The target is the peptidase A2 domain-containing protein from Pleurotus.

Target sequence: MSATRDPNKECIVAAPTQSLRIIRPIFNNRYEVECILDTGSQIIAMRRDVFDNLGLLIDIDKFITMESANLSSNQTIGLAHNVKMSLGPVDLYVQAQIVNDAPYEVLLGRPFFCLTSAVTRNYPDGRQDLTIHDPNSSRRFLIPTFKRVHRSREPKEHF

Starting minibinder sequence: MISKKQLEEALELLREALEELFDDFVILSVAVKPYYGGNELIEIDFKDADGEEYYAFFIVEEEQ

This is the structural model for those sequences.
């Protein structure tokens, strides 16, 4: 739902919800994985089943403790180092915290946005443009983002 | 590997997506490259009205 005109006040008002945006990079040269773009996260997180399917190594000594939106504390399993993710011709290497339970496959927080010097533009209809720089070249890429539709049963509470 | 028809369809989709984001743009080059899983990558190099250069891409599955 996009921002709309309120007929009783003659002004534009925000929609009650907007879906998070996703991208679909290829991880470890193996699988396309749905990744949520979340500038409010300090980490990149990967759900355990995704990690298992990729055959990645993990450093269990590098776990962290997180607090969720419902104020509970969750400990990650550990850190997967230098995980390769590809967005078309761009190869990126990220540090991913592995989590047991999450309503997402991968969450891309600020380390991704900093790595790529990302710029986003949001539109009233809920679309989002994402432009990234390849950190290893001078090339700038327009990355398609998509609506996340199948990840929440109660759209207002968690995403 | 991809057919001429597949390429034309992929380019039209990419052009439509770019038209939603840019009022004016000039395509500088189009390249077809191999990609993971036997797929092909279509890469477009283009400039917006201000002369800023961007790359965009589309991934096409190989037909049997």
């Amino acid at each position: 739902m996009s921002a709309t005109r309120d007929p009783n006040k003659e002004c534009i008002v925000a929609a009650p919800t907007q879906s998070l945006r996703i991208i679909r990079p290829i991880f470890n040269n193996r699988y396309e994985v749905e990744c949520i773009l979340d500038t409010g996260s300090q980490i990149i997180a990967m759900r355990r089943d995704v990690f298992d399917n990729l055959g990645l190594l993990i450093d269990i000594d590098k776990f962290i403790t997180m607090e969720s939106a419902n104020l509970s504390s969750n400990q990650t399993i550990g850190l997967a180092h230098n995980v390769k993710m590809s967005l078309g011709p761009v190869d990126l290497y990220v540090q991913a915290q592995i989590v047991n339970d999450a309503p997402y496959e991968v969450l891309l927080g600020r380390p991704f946005f900093c790595l790529t010097s990302a710029v986003t533009r949001n539109y009233p209809d809920g679309r989002q443009d994402l432009t990234i720089h390849d950190p290893n070249s001078s090339r700038r890429f327009l990355i398609p983002t998509f609506k996340r539709v199948h990840r929440s049963r109660e759209p207002k509470e968690h995403f | 590997m991809i057919s001429k028809k597949q390429l034309e369809e992929a380019l039209e989709l990419l052009r439509e997506a770019l038209e939603e984001l840019f009022d004016d743009f000039v395509i500088l080059s189009v390249a077809v490259k191999p990609y993971y899983g036997g797929n092909e990558l279509i890469e477009i190099d283009f400039k917006d009205a201000d002369g800023e250069e961007y790359y965009a891409f589309f991934i096409v599955e190989e037909e049997q």

The structures and binding effects described here may be plausible, but all are computed predictions, not measurements.

Q: Binder Glu19, in the first helix, has no lasting contact with the target. What does p.Glu19Ser do?

A: The change is predicted to be neutral. Serine finds no partner either, which probably explains the indifference, although a hydrogen bond from binder Tyr54 to target Arg140 disappears. The parent sequence, meaning the best design so far and the basis of each new mutant, stays as it is.

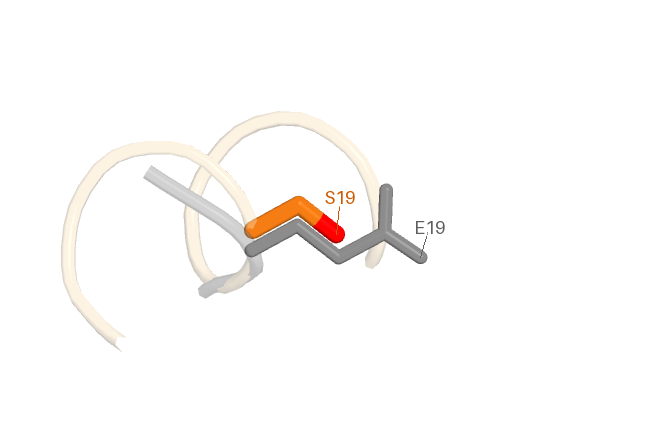
The p.Glu19Ser site, with the old side chain in gray and the new one in orange; target residues, otherwise blue, are too distant to be drawn. In every panel, a dashed line is a polar contact in that particular model; some don't hold up in repeat predictions, and the text doesn't count them.

Q: Binder Leu41, on the second strand, rests against the target loop at Gly88 and Pro89. How does p.Leu41Phe fare?

A: It is predicted to be strongly deleterious, and the binder can no longer be placed reliably on the target. A rigid aromatic ring may be too bulky for a spot so close to the loop's backbone.

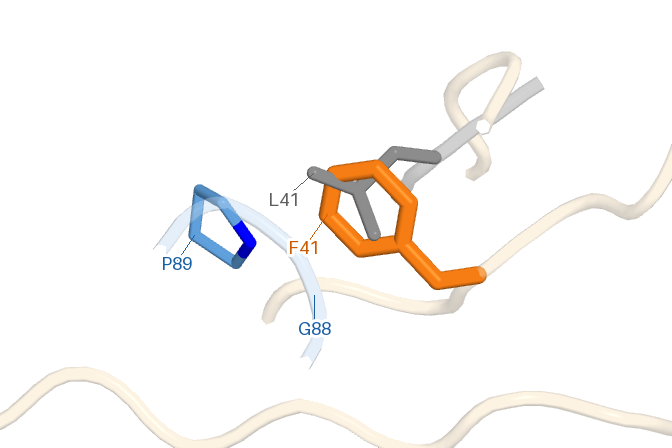
The p.Leu41Phe change beside target Gly88 and Pro89.

Q: On the first strand, binder Tyr35 touches target Ile26 and Gly88 and hydrogen-bonds to the Gly88 backbone. What happens with p.Tyr35Trp?

A: This mutant is predicted to be strongly deleterious, with no dependable binding arrangement. Tryptophan is aromatic too, but it is larger and carries its hydrogen-bond donor elsewhere, so it probably cannot reproduce tyrosine's fit.

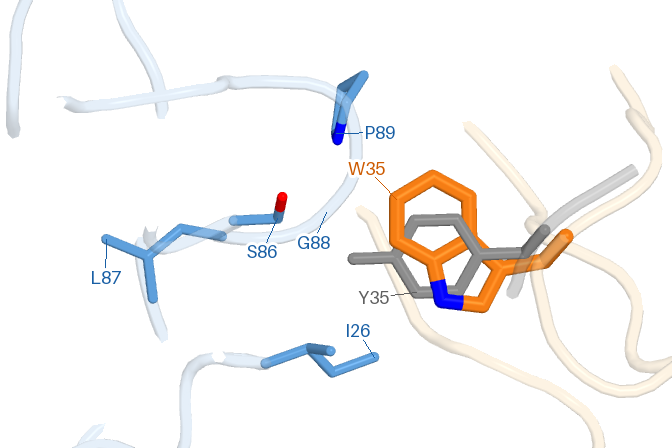
The p.Tyr35Trp change with target Ile26 and Ser86 through Pro89.

Q: On the binder's third strand, Tyr54 contacts target Thr131 and hydrogen-bonds to Arg140. Binder Tyr55 lies against target Arg139 and Phe141 while pairing, backbone to backbone, with Arg140 and Leu142. What about p.Tyr54Trp with p.Tyr55Asp?

A: Together they are predicted to be deleterious. No trustworthy complex emerges. Altering adjacent residues may disturb the pairing of binder and target strands, but neither change can be blamed individually.

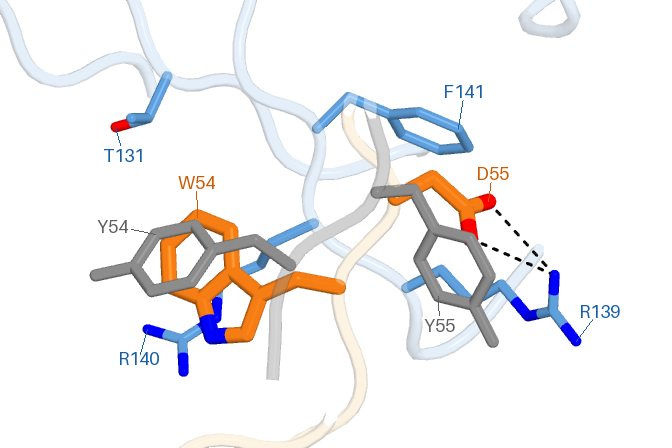
The p.Tyr54Trp and p.Tyr55Asp changes with target Thr131, Arg139, Arg140 and Phe141.

Q: What does p.Tyr54Asp do alone, replacing the binder ring that meets target Thr131 and Arg140?

A: The effect is predicted to be strongly deleterious, and the binder's placement becomes uncertain. An acid near an arginine looks attractive, but short, charged aspartate probably cannot replace the broad packing surface of a ring.

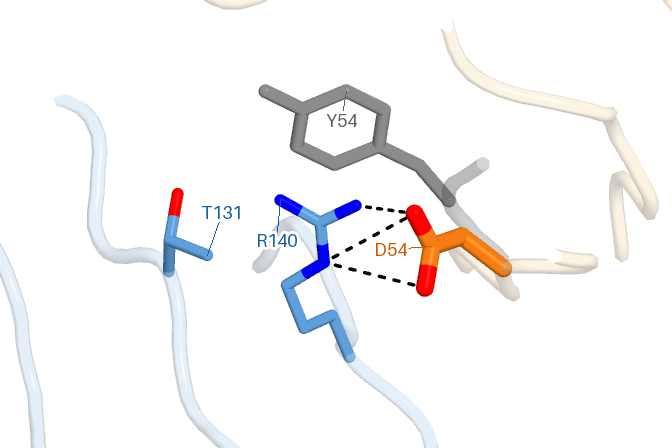
The p.Tyr54Asp change near target Thr131 and Arg140.

Q: Binder Leu21, in the first helix, touches target Asp129 and Leu142. What follows from p.Leu21Arg?

A: It is predicted to be strongly beneficial, and this mutant becomes the parent sequence. Arg21 forms a salt bridge with target Asp129, makes a backbone hydrogen bond to Arg121 and touches Phe159. Binder Leu13, Ala17 and Glu43 also gain contacts with target His158, Phe159 and Pro89, respectively, while the Tyr54 hydrogen bond is lost. Giving the target's aspartate a charged partner plausibly outweighs the cost of approaching positive target Arg127.

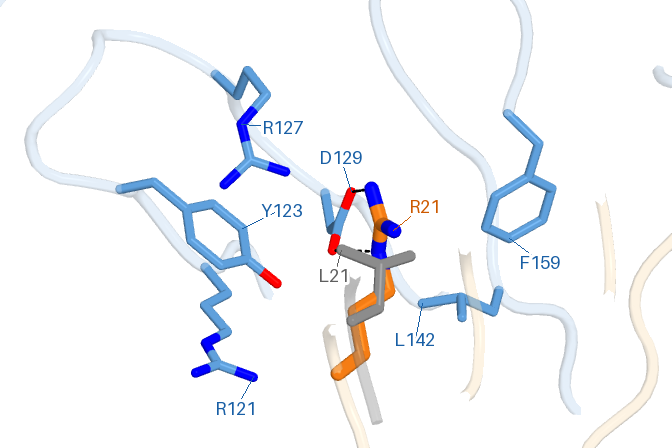
The p.Leu21Arg change among target Arg121, Arg127, Asp129, Leu142 and Phe159.

Q: Binder Ala17 now touches target Phe159, and binder Tyr55 still lies against target Arg139 and Phe141. How do p.Ala17Leu and p.Tyr55His perform together?

A: The pair is predicted to be strongly deleterious. His55 keeps the backbone pairing and similar neighbors, but Leu17 only grazes target Asp129, and binder Leu13, Leu14 and Arg21 lose touch with the target's tail at His158 and Phe159. Poorer seating of the helix may contribute, though the two effects cannot be separated.

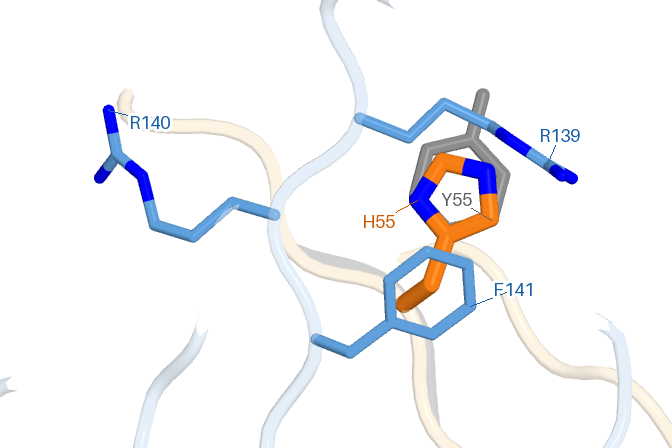
The p.Tyr55His change with target Arg139, Arg140 and Phe141.

Q: What if binder Leu41, next to target Gly88 and Pro89, takes a polar side chain through p.Leu41Asn?

A: This is predicted to be strongly deleterious and gives no convincing bound structure. Asparagine is near leucine in size, but its amide is costly to bury. Taken with the phenylalanine result, this suggests that both shape and nonpolar character matter here.

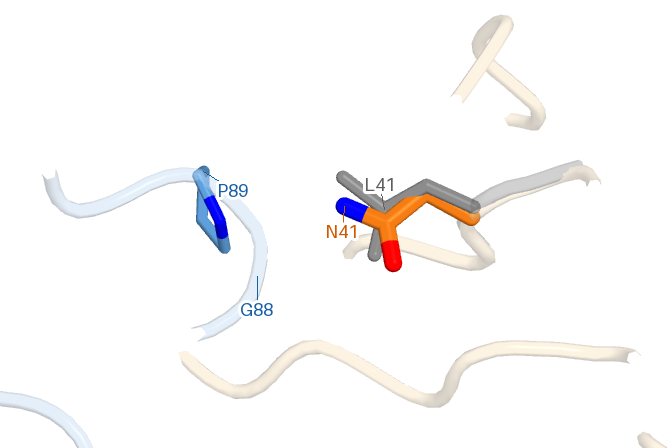
The p.Leu41Asn mutant laid onto the earlier design's pose, beside target Gly88 and Pro89.

Q: Binder Leu18, in the first helix, only brushes target Leu142. What is the effect of p.Leu18Val?

A: It is predicted to be strongly deleterious. Valine still brushes Leu142, but binder Leu14 and Ala17 lose target Phe159. Binder Arg21 trades its hydrogen bond to target Arg121 for one to Thr131, and binder Tyr54 regains its bond to target Arg140. The local contact does not explain the result; valine, which branches near the backbone and suits helices less well, may shift the helix.

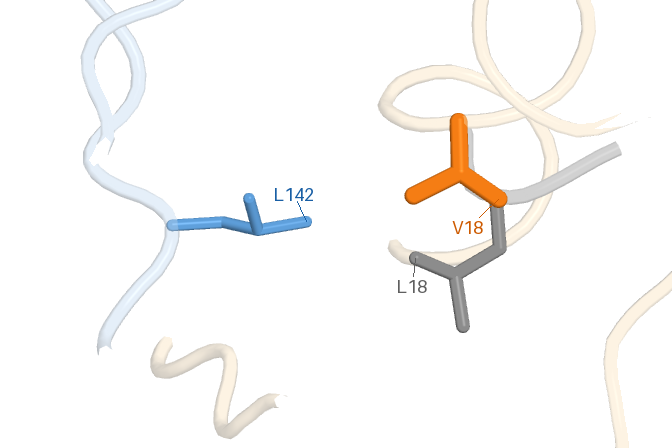
The p.Leu18Val change next to target Leu142.

Q: Binder Lys33, on the first strand, sits near the like charge of target Arg139. Binder Glu43, on the second, forms a salt bridge with that arginine and touches target Pro89. What comes of p.Lys33Glu plus p.Glu43Ile?

A: The combination is predicted to be beneficial, and both changes enter the parent sequence. Glu33 has no persistent target contact, while Ile43 keeps the Pro89 contact without the salt bridge. Binder Leu13 loses target His158. Relief of charge repulsion, a nonpolar neighbor for proline, or both could account for the gain.

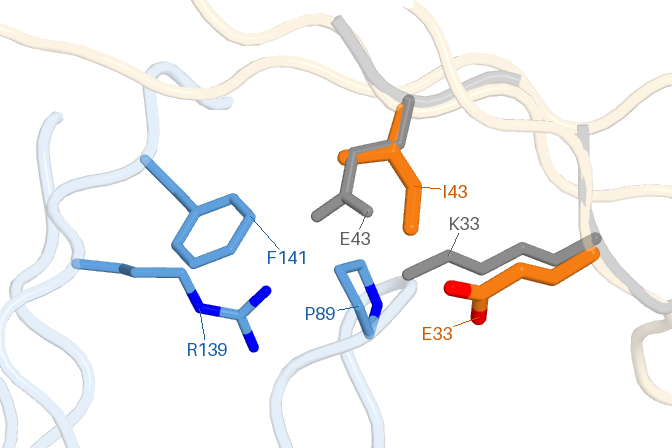
The p.Lys33Glu and p.Glu43Ile changes with target Pro89, Arg139 and Phe141.

Q: Binder Arg21 and third-strand Glu52 form salt bridges with target Asp129 and Arg140, respectively. What do p.Arg21Pro and p.Glu52Lys do?

A: They are predicted to be strongly deleterious, leaving the binding mode unresolved. Proline tends to break helices, and lysine would put a positive charge by target Arg140, so either could be responsible.

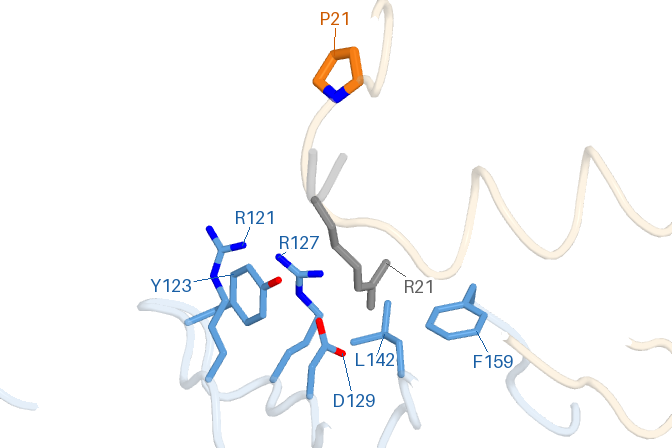
The p.Arg21Pro change laid onto the earlier design's pose, near target Arg121, Arg127, Asp129 and Phe159.

Q: Binder Tyr35 meets target Ile26 and Gly88, binder Glu52 and Tyr55 cover target Arg139 through Phe141, and binder Phe57 nestles against target Leu87, Gly88, Pro89 and Ile143. How does a mutant with p.Tyr35Ile, p.Glu52Arg, p.Tyr55Arg and p.Phe57Leu fare?

A: It is predicted to be strongly deleterious, with no reliable placement. Removing aromatic surface while adding positive charge beside the target's arginines offers several possible causes, none of them isolated.

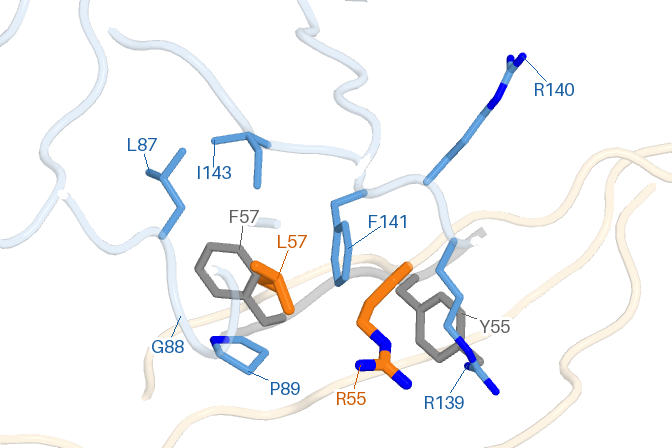
The p.Phe57Leu and p.Tyr55Arg changes with target Leu87 through Pro89, Arg139 through Phe141, and Ile143.

Q: What about p.Tyr35Arg and p.Tyr55Glu, replacing the binder rings that face target Ile26 and Gly88 on one side and Arg139 and Phe141 on the other?

A: This pair is predicted to be strongly deleterious. Glu55 keeps the strand pairing and gains a salt bridge with target Arg139, but Arg35 holds on to nothing. Binder Phe22 also loses target Leu142, and binder Glu53 its backbone hydrogen bond to target Arg140. The new salt bridge apparently cannot offset these losses.

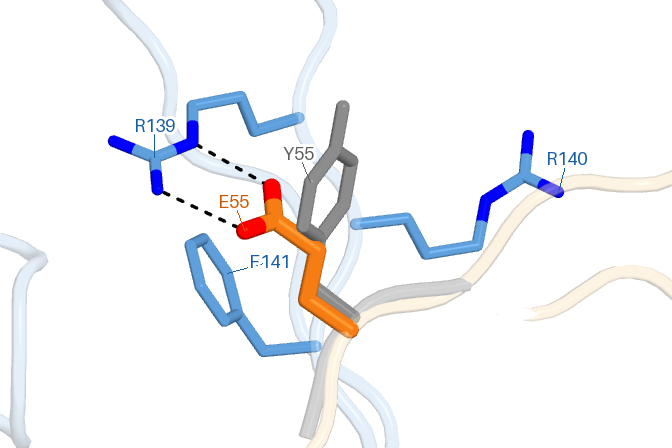
The p.Tyr55Glu change beside target Arg139, Arg140 and Phe141.

Q: Binder Tyr35 bonds to target Gly88. On the binder's third strand, Glu53 makes a backbone hydrogen bond to target Arg140, Ala56 skims target Phe141, Leu142 and Phe159, and Phe58 leans on target His158 and Phe159. What results from p.Tyr35Gly, p.Glu53Leu, p.Ala56Ile and p.Phe58Val?

A: The set is predicted to be strongly deleterious. Gly35 has no stable contact, the other new residues make only glancing ones, and binder Arg21 loses its bond to target Arg121. Thinner packing across the interface is the likely cause.

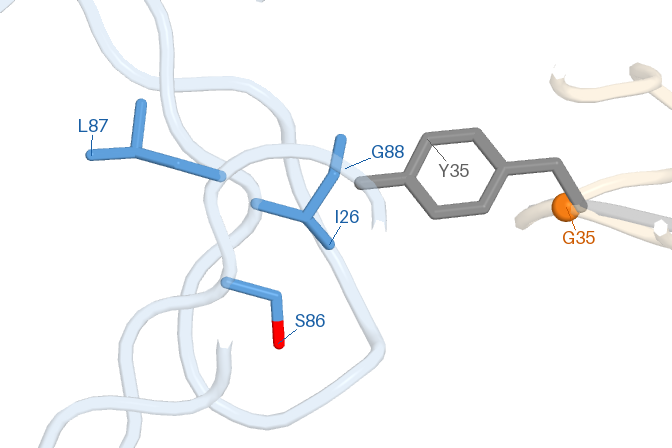
The p.Tyr35Gly change with target Ile26, Ser86, Leu87 and Gly88.

Q: In the binder, Leu13 now lacks a regular partner, Ala17 touches target Phe159, first-strand Tyr36 lies on target Ile26 and Asn29, and Ile43 meets target Pro89. What happens with p.Leu13Glu, p.Ala17Arg, p.Tyr36Pro and p.Ile43Glu?

A: This mutant is predicted to be strongly deleterious, and its complex is too uncertain to interpret. Proline removes a ring and may distort the strand, though the added charges could matter too.

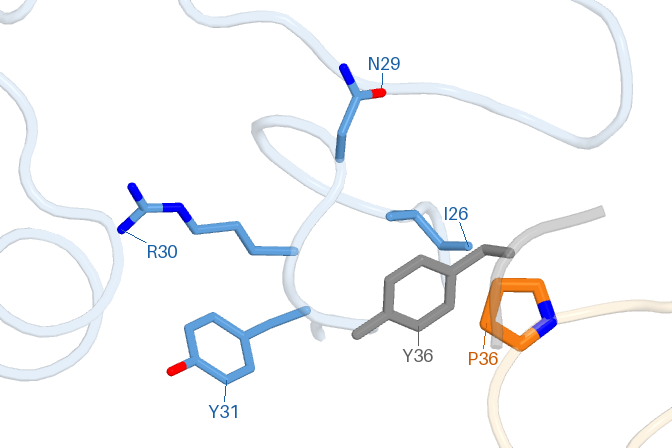
The p.Tyr36Pro change near target Ile26, Asn29, Arg30 and Tyr31.

Q: In the binder's loops, Phe22 touches target Leu142 and Glu61 has no settled contact. How do p.Phe22Lys and p.Glu61Arg turn out?

A: They are predicted to be deleterious. Arg61 reaches target Pro155 and binder Glu20 gains target Tyr123, but Lys22 has no partner. Binder Arg21 also loses its packing against target Asp129 and its bond to Arg121, whose like charge is now close. Phe22 may therefore help position the end of the helix.

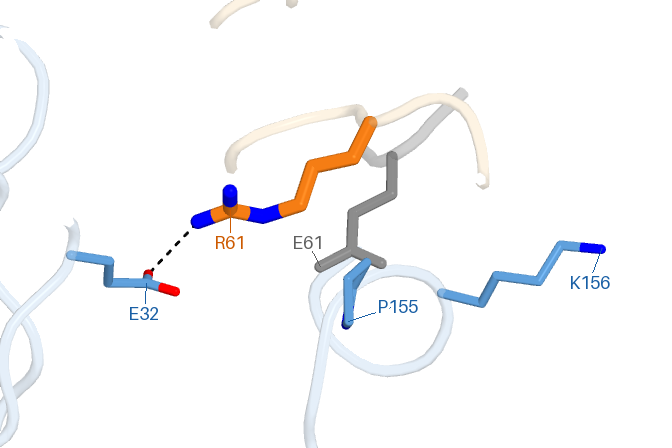
The p.Glu61Arg change with target Glu32, Pro155 and Lys156.

Q: Among the binder's rings, Tyr36 meets target Ile26 and Asn29, Tyr55 target Arg139 and Phe141, Phe57 the target patch around Leu87, and Phe58 the target's tail. What do p.Tyr36Gln, p.Tyr55Asp, p.Phe57Asn and p.Phe58Gln do together?

A: The result is predicted to be strongly deleterious, with no credible docked structure. These smaller polar side chains probably strip away too much of the surface that the binder buries against the target.

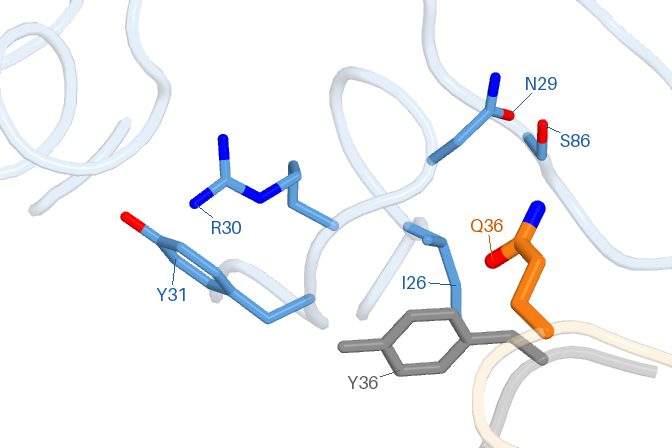
The p.Tyr36Gln change laid onto the earlier design's pose, with target Ile26, Asn29, Arg30, Tyr31 and Ser86.

Q: Binder Arg21 pairs with target Asp129, while binder Tyr55 offers its ring to target Arg139 and Phe141. What is the outcome of p.Arg21Met with p.Tyr55Gly?

A: The mutant is predicted to be neutral, so the parent sequence is retained. Met21 touches target Asp129 and Leu142, and Gly55 preserves the backbone bonds to target Arg140 and Leu142. Binder Asp45 gains a salt bridge with target Arg139, while binder Phe22 and Glu53 lose contacts. The new bridge may compensate for the losses; in this combination, at least, neither the arginine nor the ring appears essential.

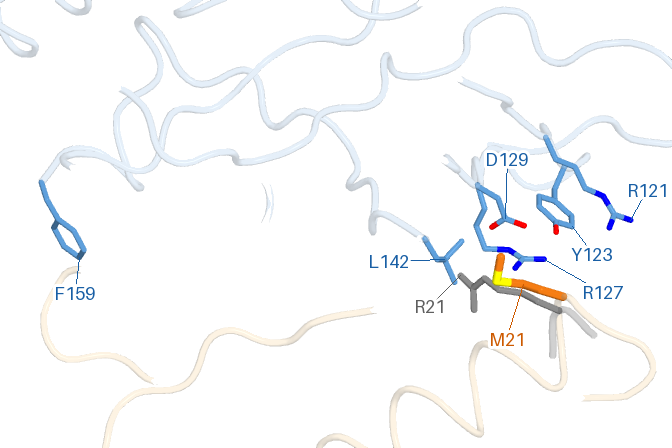
The p.Arg21Met change among target Arg121, Arg127, Asp129, Leu142 and Phe159.

Q: Binder Lys5, in the helix, and Ile42, on the second strand, have no sustained target contacts. Binder Ala17 touches target Phe159, and binder Tyr54 rests on target Thr131 and Arg140. What about p.Lys5Arg, p.Ala17Phe, p.Ile42Val and p.Tyr54Phe?

A: Together they are predicted to be beneficial, and all are kept. Phe17 lies against target Leu142 and Pro144, Phe54 retains tyrosine's packing, and binder Phe57 gains target Phe141. Arg5 and Val42 still have no steady partners. Extra nonpolar contact from Phe17 is a plausible explanation, but no mutant tests it alone.

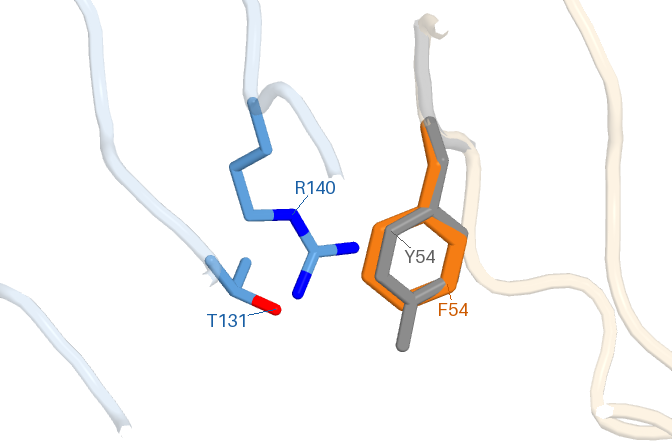
The p.Tyr54Phe change beside target Thr131 and Arg140.

That mutant is the best design overall and is predicted to bind far better than the start. It carries p.Lys5Arg, p.Ala17Phe, p.Leu21Arg, p.Lys33Glu, p.Ile42Val, p.Glu43Ile and p.Tyr54Phe.

Final sequence: MISKRQLEEALELLREFLEERFDDFVILSVAVEPYYGGNELVIIDFKDADGEEFYAFFIVEEEQ

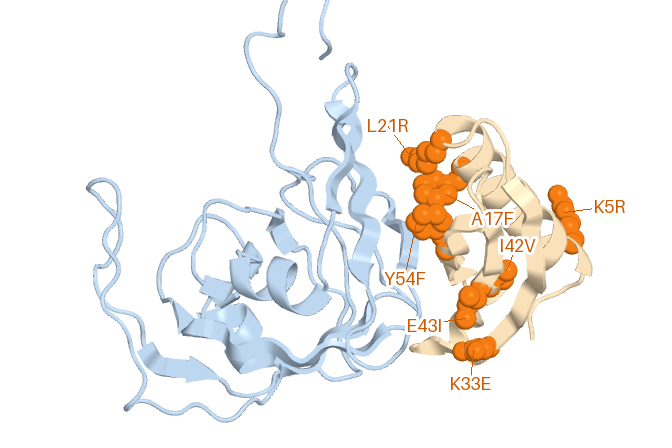
The whole final complex, with the target in pale blue, the binder in pale orange and side chains that differ from the start as orange spheres.

For this target, the predictions favor a binder strand that pairs with the backbone of target Arg140 and Leu142 through binder position 55. That pairing survives even with glycine. Around it, they favor an aromatic ring at binder position 54, where the hydroxyl seems dispensable, and the best design keeps Glu52 opposite target Arg140. The target surface around Ile26, Gly88 and Pro89 is best served by well-fitted aromatic and aliphatic side chains: binder Tyr35 and Leu41 have direct support from single changes, while Tyr36, Ile43 and Phe57 are supported only by combinations.

On the binder's helix, the clearest predicted gain comes from Arg21 facing target Asp129, with binder Phe17, Leu18 and the adjoining Phe22 providing nonpolar surroundings for target Leu142. The predictions argue against tryptophan at binder position 35, phenylalanine or asparagine at 41, aspartate at 54 and valine at 18. Less directly, they also discourage positive charge near target Arg139 and Arg140, proline in the contacting helix or strands, and wholesale replacement of interface rings with polar residues.